Editing a minibinder against a reverse transcriptase-like protein

The target was a reverse transcriptase-like protein from Dadabacteria bacterium.

Target sequence: MKTERADDFAVANIDGASKGNPGKSAIGVVITGADGKVISRIKKFIGTKTNNQAEYTALITALRAAANLGKTRLSVKTDSLLLANQMNGLWKVKHPDIAVLFKEAKEAEKLLKEVSISHVRREKNTIADGLANEAIIKYSW

Starting binder sequence: GAEEVRRRLRRIGNKLVEYAGRGLPAYYAFYDLISLASRKGVELSEEALRVAHRLNALDVGIDSSPAEKRRAERLAERLRDLAIEAVR

Backbone model:
Amino acid sequence: MKTERADDFAVANIDGASKGNPGKSAIGVVITGADGKVISRIKKFIGTKTNNQAEYTALITALRAAANLGKTRLSVKTDSLLLANQMNGLWKVKHPDIAVLFKEAKEAEKLLKEVSISHVRREKNTIADGLANEAIIKYSW
Amino acid sequence: GAEEVRRRLRRIGNKLVEYAGRGLPAYYAFYDLISLASRKGVELSEEALRVAHRLNALDVGIDSSPAEKRRAERLAERLRDLAIEAVR
Repeated sequence: MKTERADDFAVANIDGASKGNPGKSAIGVVITGADGKVISRIKKFIGTKTNNQAEYTALITALRAAANLGKTRLSVKTDSLLLANQMNGLWKVKHPDIAVLFKEAKEAEKLLKEVSISHVRREKNTIADGLANEAIIKYSW
Repeated sequence: GAEEVRRRLRRIGNKLVEYAGRGLPAYYAFYDLISLASRKGVELSEEALRVAHRLNALDVGIDSSPAEKRRAERLAERLRDLAIEAVR
């Protein structure tokens, strides 16, 4: 039995950027609907963080934003291999600071019925990368 | 460029090797190595990913046997070398 659930579905491209590790950090998130139209763009300075902390913060932000938009199914695209493998259960989370964010991300996943997280090449994630870098540049002035 | 990325991967990889072989908290360098490869578009081979998985699965600490530490060290050496080789 098929349902017309296309409006319950979205894709999120996410990126975390840091100038230094740790350093000034920001996130970029682009959420598109099933029709391919952008329904949300988020850029946000998040203070001094490591690269991996920024990537996880971008994920958490995307999950919460999709839920607030009424989505029940989200496909997340990230250029962070570490994040994708940790969230998909392939790699253990050993770093204490990342473990906190991992737990927050797992809780945020529960806001949706279905979440998939896929690694993509960096050149296929340029809009999210651009938003994160814009947020850093704006704050650096 | 490519040579700068290789140099940075080698620096992080050498720390990963040192910490793994001594049973120190190697996950700092492991995370940094994987993250740098991702940020620079370095496409890790299937072998590199398999090595990374094996290294990540080990629970080697200060009280681990010399054999366990040597195994972790060798996996770290292999991962370092494979990551550098992947830079084009």

All structures and binding effects here were computed rather than measured, so treat them as plausible guesses.

1. The first round made the edit R71E in helix 4 of the starting binder, and predicted affinity was similar to that of this parent. Neither Arg71 nor Glu71 had a lasting contact with the target, which probably explains why even a charge reversal made so little difference. The edit was not kept.

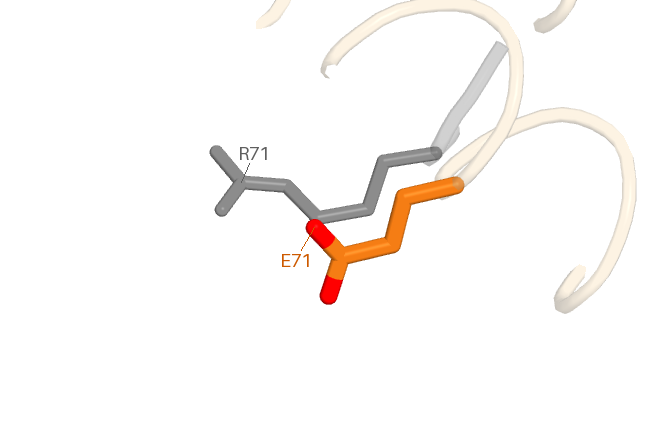
R71E, with the old side chain in gray and the new one in orange; target residues, blue in close-ups, were too distant to be drawn. Dashes in these pictures mark polar contacts in a single prediction; the text goes by what most predictions agree on, which may be fewer bonds.

2. Grafting R39K onto helix 2 of the parent improved its predicted grip on the target. Arg39 had rested against the target's Asn51 while its backbone formed a hydrogen bond with the target's Arg122. Lys39 kept the backbone bond and gave up the Asn51 contact. Lysine carries the same charge on a smaller head group and may have fitted this spot more easily, although these contacts alone did not explain the gain. This variant became the parent.

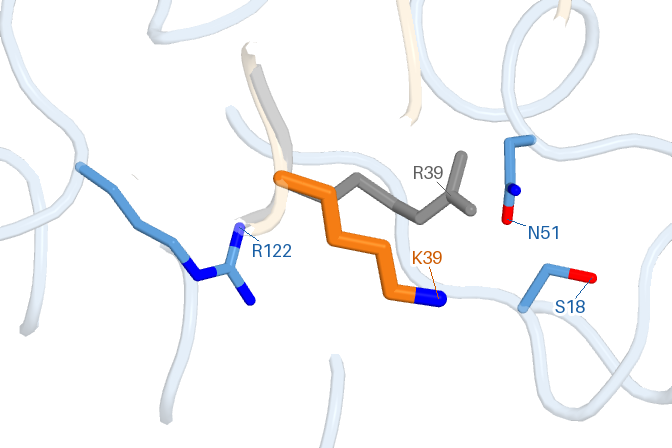
R39K beside the target's Ser18, Asn51 and Arg122.

3. With E46P in helix 3 and I62P in a loop, the binder was predicted to be tighter than the parent. Neither position made steady contact with the target before or after, so the interface offered no explanation. Proline restricts the backbone, and near the start of a helix or in a suitable loop it can help hold a binder in shape. That may have happened here, but neither edit was tried alone. Both were carried forward.

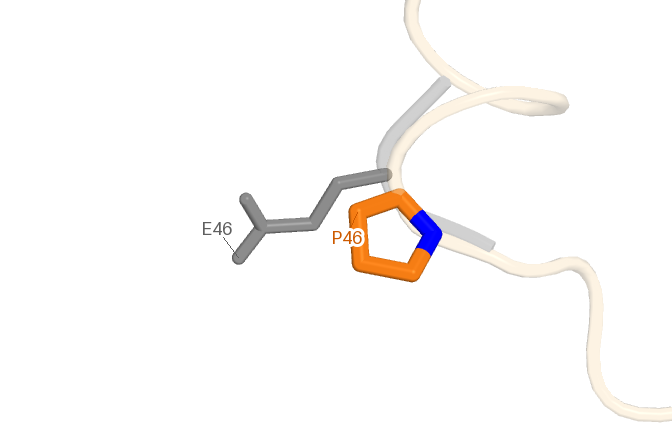
E46P, with no target residue near enough to be drawn.

4. In the variant with Y31I in helix 2 and A57D in helix 3, modelled recognition of the target was poorer than in the parent. Tyr31 had lain against the target's Leu82, His95 and Ile98, with hydrogen bonds to Gln86 and to the backbone of Lys94 and His95. Ile31 preserved the packing but lost those bonds. Asp57 retained the backbone hydrogen bond from Ala57 to the target's Lys92 and added a salt bridge to the same lysine. Either edit could have caused the decline, and the new salt bridge did not prevent it. Both were dropped.

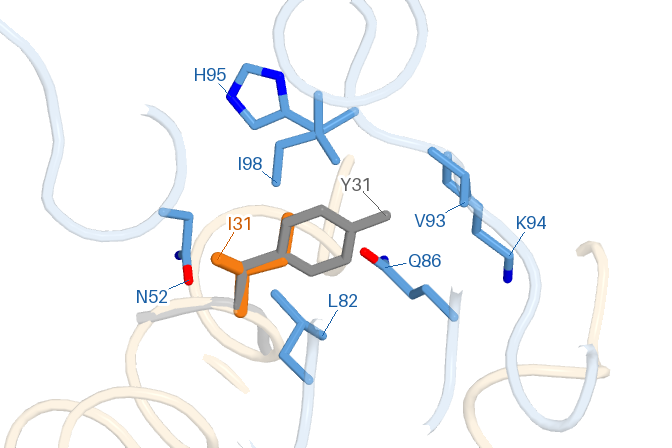
Y31I among target residues including Leu82, Gln86, Lys94, His95 and Ile98.

5. The variant combining G41W in a loop with N56Y in helix 3 was predicted to be a far worse binder than the parent. Gly41 had only grazed the target's Arg122, and Trp41 found no stable partner. Tyr56 kept the contacts of Asn56 with the target's Trp91, Lys92 and Lys94 and added packing against Lys94, which also gained a salt bridge from the binder's Asp59. Elsewhere, however, the binder's Lys39, Ala52 and His53 lost their contacts with the target's Arg122, Trp91 and Leu90, respectively. Such scattered losses suggested that added bulk at one or both sites had shifted the binder. The parent stayed as it was.

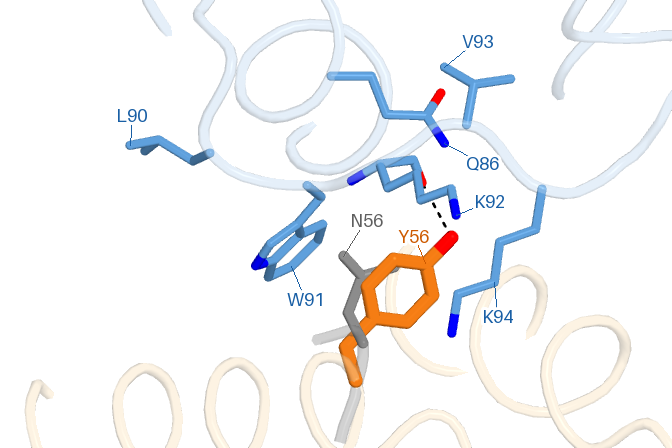
N56Y with target residues including Leu90, Trp91, Lys92 and Lys94.

6. For L9F in helix 1, computed affinity was similar to the parent's. Neither Leu9 nor Phe9 engaged the target in any steady way, and the binder apparently tolerated the larger hydrophobic side chain. The edit was not adopted in this round.

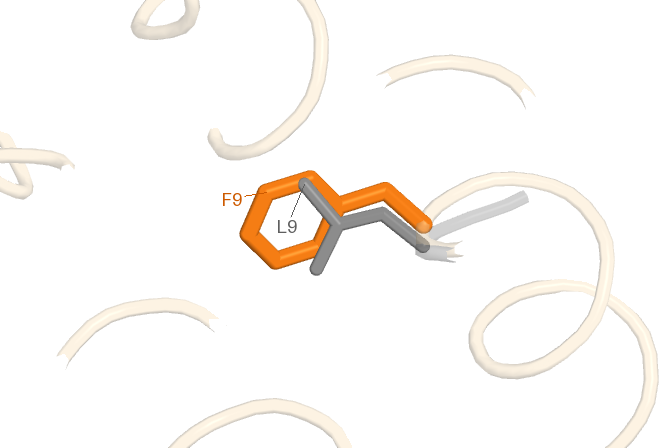
L9F, with no target residue within drawing range.

7. Putting A52W into helix 3 greatly loosened the parent's predicted grip. Ala52 had sat against the target's Trp91, whereas the Trp52 variant could not be placed on the target with confidence, leaving no new contacts to interpret. The likeliest reading was that a space suited to a methyl group could not take an indole ring. The edit was discarded.

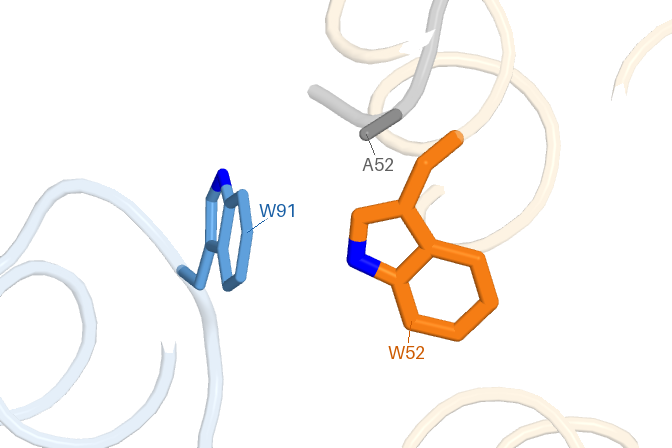
A52W next to the target's Trp91.

8. With S35N in helix 2, binding was expected to be far looser than with the parent. Ser35 had only brushed the target's Asn51 and Asn52, while Asn35 formed a hydrogen bond to Asn52. The contacts therefore did not account for the loss. Perhaps the larger amide crowded this part of the interface, or cost more to strip of water than its new bond repaid. The binder kept Ser35.

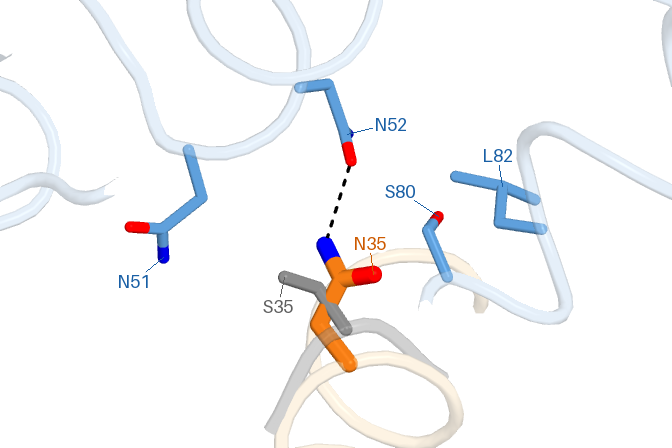
S35N with the target's Asn51, Asn52, Ser80 and Leu82.

9. In the variant with K39F in helix 2 and E43Y in the following loop, predicted recognition was far poorer than in the parent. In the model of this parent, Lys39 formed salt bridges with the target's Asp15, Glu55 and Asp79 and hydrogen bonds with the Gly16 backbone and Arg122, despite lying near that arginine's positive charge. Phe39 merely leaned on Arg122. Tyr43 still lay against the target's Arg121 but replaced the salt bridge of Glu43 with a hydrogen bond, and the binder's Ser38 lost its bond to the target's Leu81 backbone. Removing a positive charge from an acidic cluster was a plausible cause, though the edits were not separated. Neither was kept.

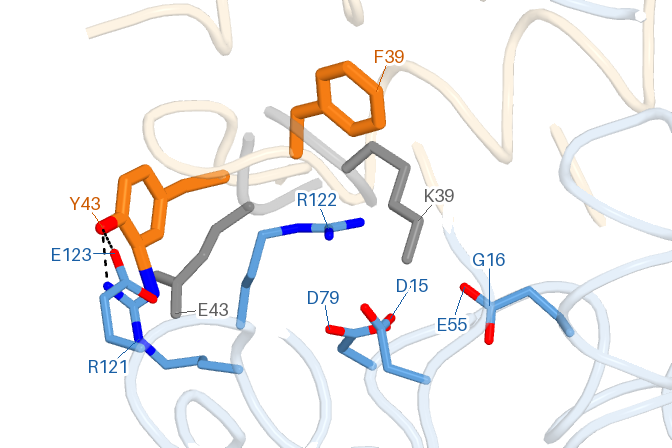
K39F and E43Y with target residues including Asp15, Glu55, Asp79, Arg121 and Arg122.

10. The variant carrying E43D in the loop and A57L in helix 3 was modelled as a worse binder than the parent. Asp43 held the salt bridge to the target's Arg121 but, being shorter than glutamate, no longer packed against it. Leu57 made the same backbone hydrogen bond to the target's Lys92 as Ala57, so its larger hydrophobic side chain bought no new contact. The lost packing or the unused bulk might have been responsible. Both edits were set aside.

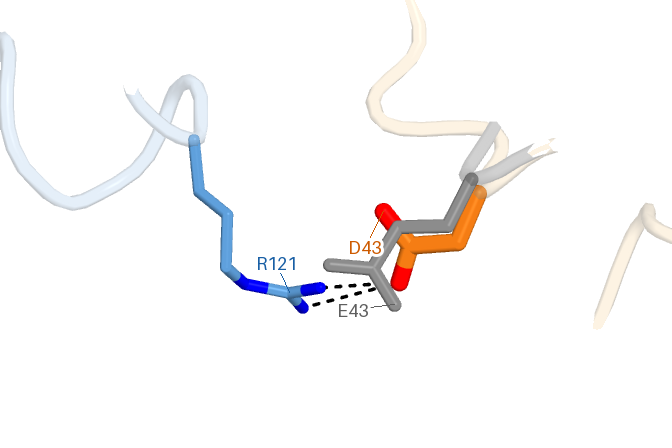
E43D beside the target's Arg121.

11. For the neighbouring helix 2 edits S38H and K39Y, predicted affinity was far lower than the parent's. Ser38 had formed hydrogen bonds with the target's backbone at Asp79 and Leu81. His38 bonded to the target's Glu55, Asp79 and Arg122 and pressed against Asp79, but let go of Leu81. Tyr39 kept the bonds to the target's Gly16 and Arg122 and touched Asn51, yet lost the lysine's salt bridges. The target's Leu81 also exchanged its contact with the binder's Ile34 for one with Leu49. As in round 9, an aromatic residue at position 39 accompanied a large drop, suggesting that the new contacts could not replace the charge, although His38 may have contributed. The parent was retained.

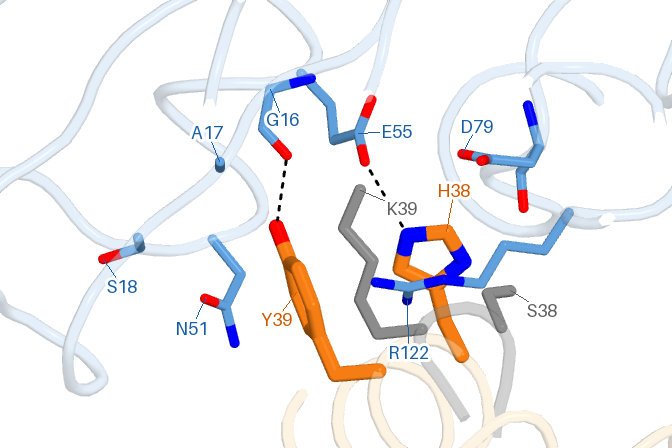
S38H and K39Y with target residues including Gly16, Asn51, Glu55, Asp79 and Arg122.

12. Grafting F30L and I34S onto helix 2 sharply weakened the predicted grip on the target. Phe30 had packed against the target's Trp91, and Ile34 against Leu81, Leu82 and Trp91. With Leu30 and Ser34, no reliable bound arrangement emerged. Both edits removed nonpolar surface from the face covering this hydrophobic patch, which probably deprived the binder of an anchor. Their separate shares were unknown, and neither was carried forward.

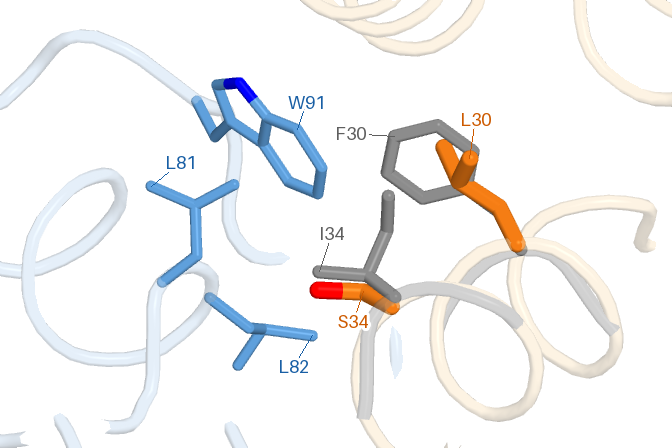
F30L and I34S with the target's Leu81, Leu82 and Trp91.

13. With L9F in helix 1 and Y31D in helix 2, the binder was predicted to be far tighter than the parent. Position 9 again had no steady target contact. Asp31 kept only the packing against the target's Leu82, giving up the tyrosine's contacts with Gln86, Lys94, His95 and Ile98. Since L9F alone had changed little on the same parent in round 6, the gain pointed to Y31D, at least in the presence of Phe9. The reduced contacts did not explain it. A small acidic residue might have suited the nearby Lys92 and Lys94 of the target, something Ile31 in round 4 could not offer, but Asp31 showed no salt bridge. Both edits entered the new parent.

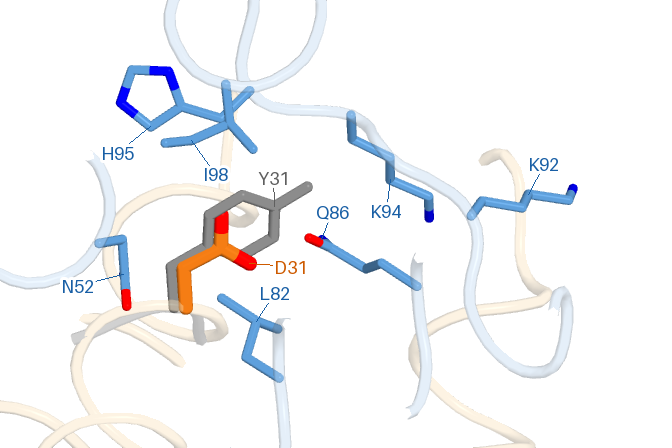
Y31D among target residues including Leu82, Gln86, Lys92, Lys94 and His95.

14. In the variant with Y27W and S38D, both in helix 2, computed recognition of the target was poorer than in the parent. Trp27 covered the target's Lys94, His95 and Pro96, as Tyr27 had. Asp38 nestled against the target's Ser80 and Leu81 and kept the bond to the Leu81 backbone, but lost the one to Asp79. The binder's Lys39 also lost its backbone bond to the target's Arg122. A carboxylate so near Asp79 may have been repelled, though a cost from Trp27 could not be excluded. Both edits were dropped.

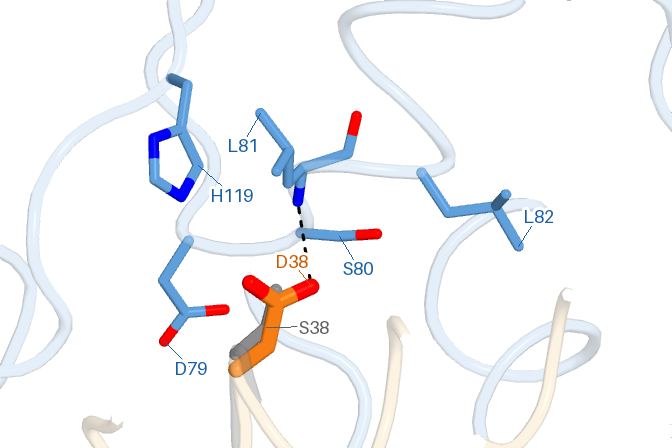
S38D with the target's Asp79, Ser80, Leu81, Leu82 and His119.

15. The variant pairing Y27R with S35Y in helix 2 was predicted to bind worse than the parent. Arg27 lay along the same target residues as Tyr27, namely Lys94, His95 and Pro96. In this parent Ser35 formed a hydrogen bond with the target's Asn52, which Tyr35 traded for packing against Asn51 and Glu55. Together with round 8, this suggested that position 35 preferred a small side chain, although Y27R was not tried alone. The parent was unchanged.

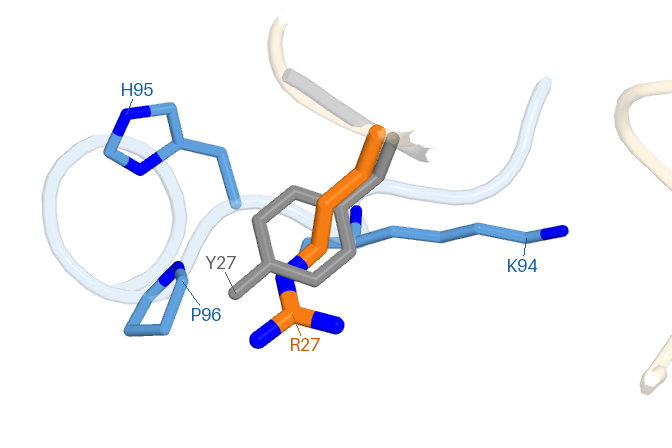
Y27R alongside the target's Lys94, His95 and Pro96.

16. For the loop edit E43I, expected affinity was similar to the parent's. Glu43 made only glancing contact with the target's Arg121 in this parent, and Ile43 did the same. With the earlier salt bridge already absent, removing the charge apparently cost little. The edit was not kept.

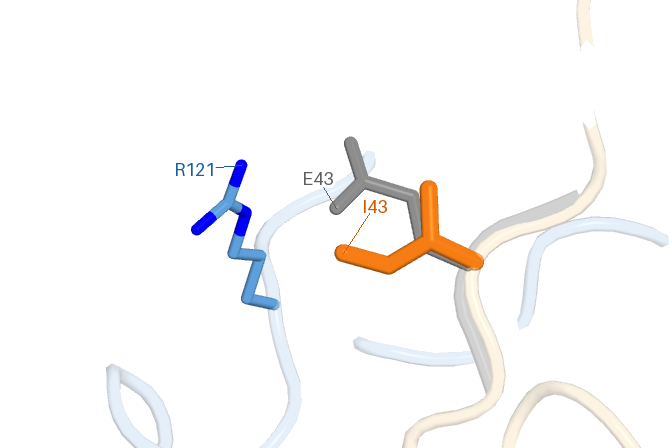
E43I near the target's Arg121.

The best design overall came from round 13. It carried L9F, Y31D, R39K, E46P and I62P, and it was predicted to bind far better than the starting binder, with a confidently modelled interface.

Final binder sequence: GAEEVRRRFRRIGNKLVEYAGRGLPAYYAFDDLISLASKKGVELSPEALRVAHRLNALDVGPDSSPAEKRRAERLAERLRDLAIEAVR

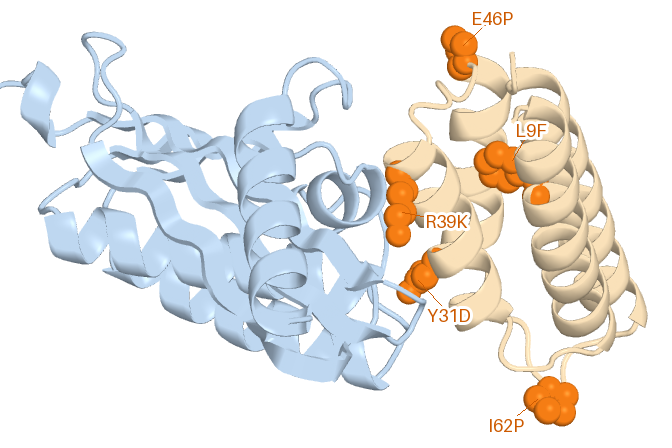
The whole final complex, with the target in pale blue, the binder in pale orange and the side chains that differ from the start as orange spheres.

The predictions favored a binder that covered the target's Leu81, Leu82 and Trp91 with the large hydrophobic side chains of Phe30 and Ile34 and the small one of Ala52. Beside that patch, the binder's Tyr27 and Tyr28 lay against the target around His95, while Asn56 through Asp59 held the target's Lys92 and Lys94 through backbone hydrogen bonds and a salt bridge from Asp59 to Lys92.

Along the rest of helix 2, the favored residues were polar and mostly compact: aspartate at 31, serine at 35 facing the target's Asn52, serine at 38 facing its Asp79 and Leu81 backbone, and lysine at 39. That lysine reached the target's acidic cluster in an earlier parent, although only its backbone bond to Arg122 appeared in the final model. The binder's Asp32 bonded to the target's Asn21 but was never varied, and the prolines at 46 and 62 were favored as a pair without steady target contact.

The predictions argued against enlarging binder positions 35 or 52. Less directly, because those edits came in pairs, they also disfavored shrinking 30 and 34, adding bulk at 41 and 56, placing a larger or acidic residue at 38, and putting an aromatic ring at 39. Extra contacts alone were a poor guide to predicted binding on this target.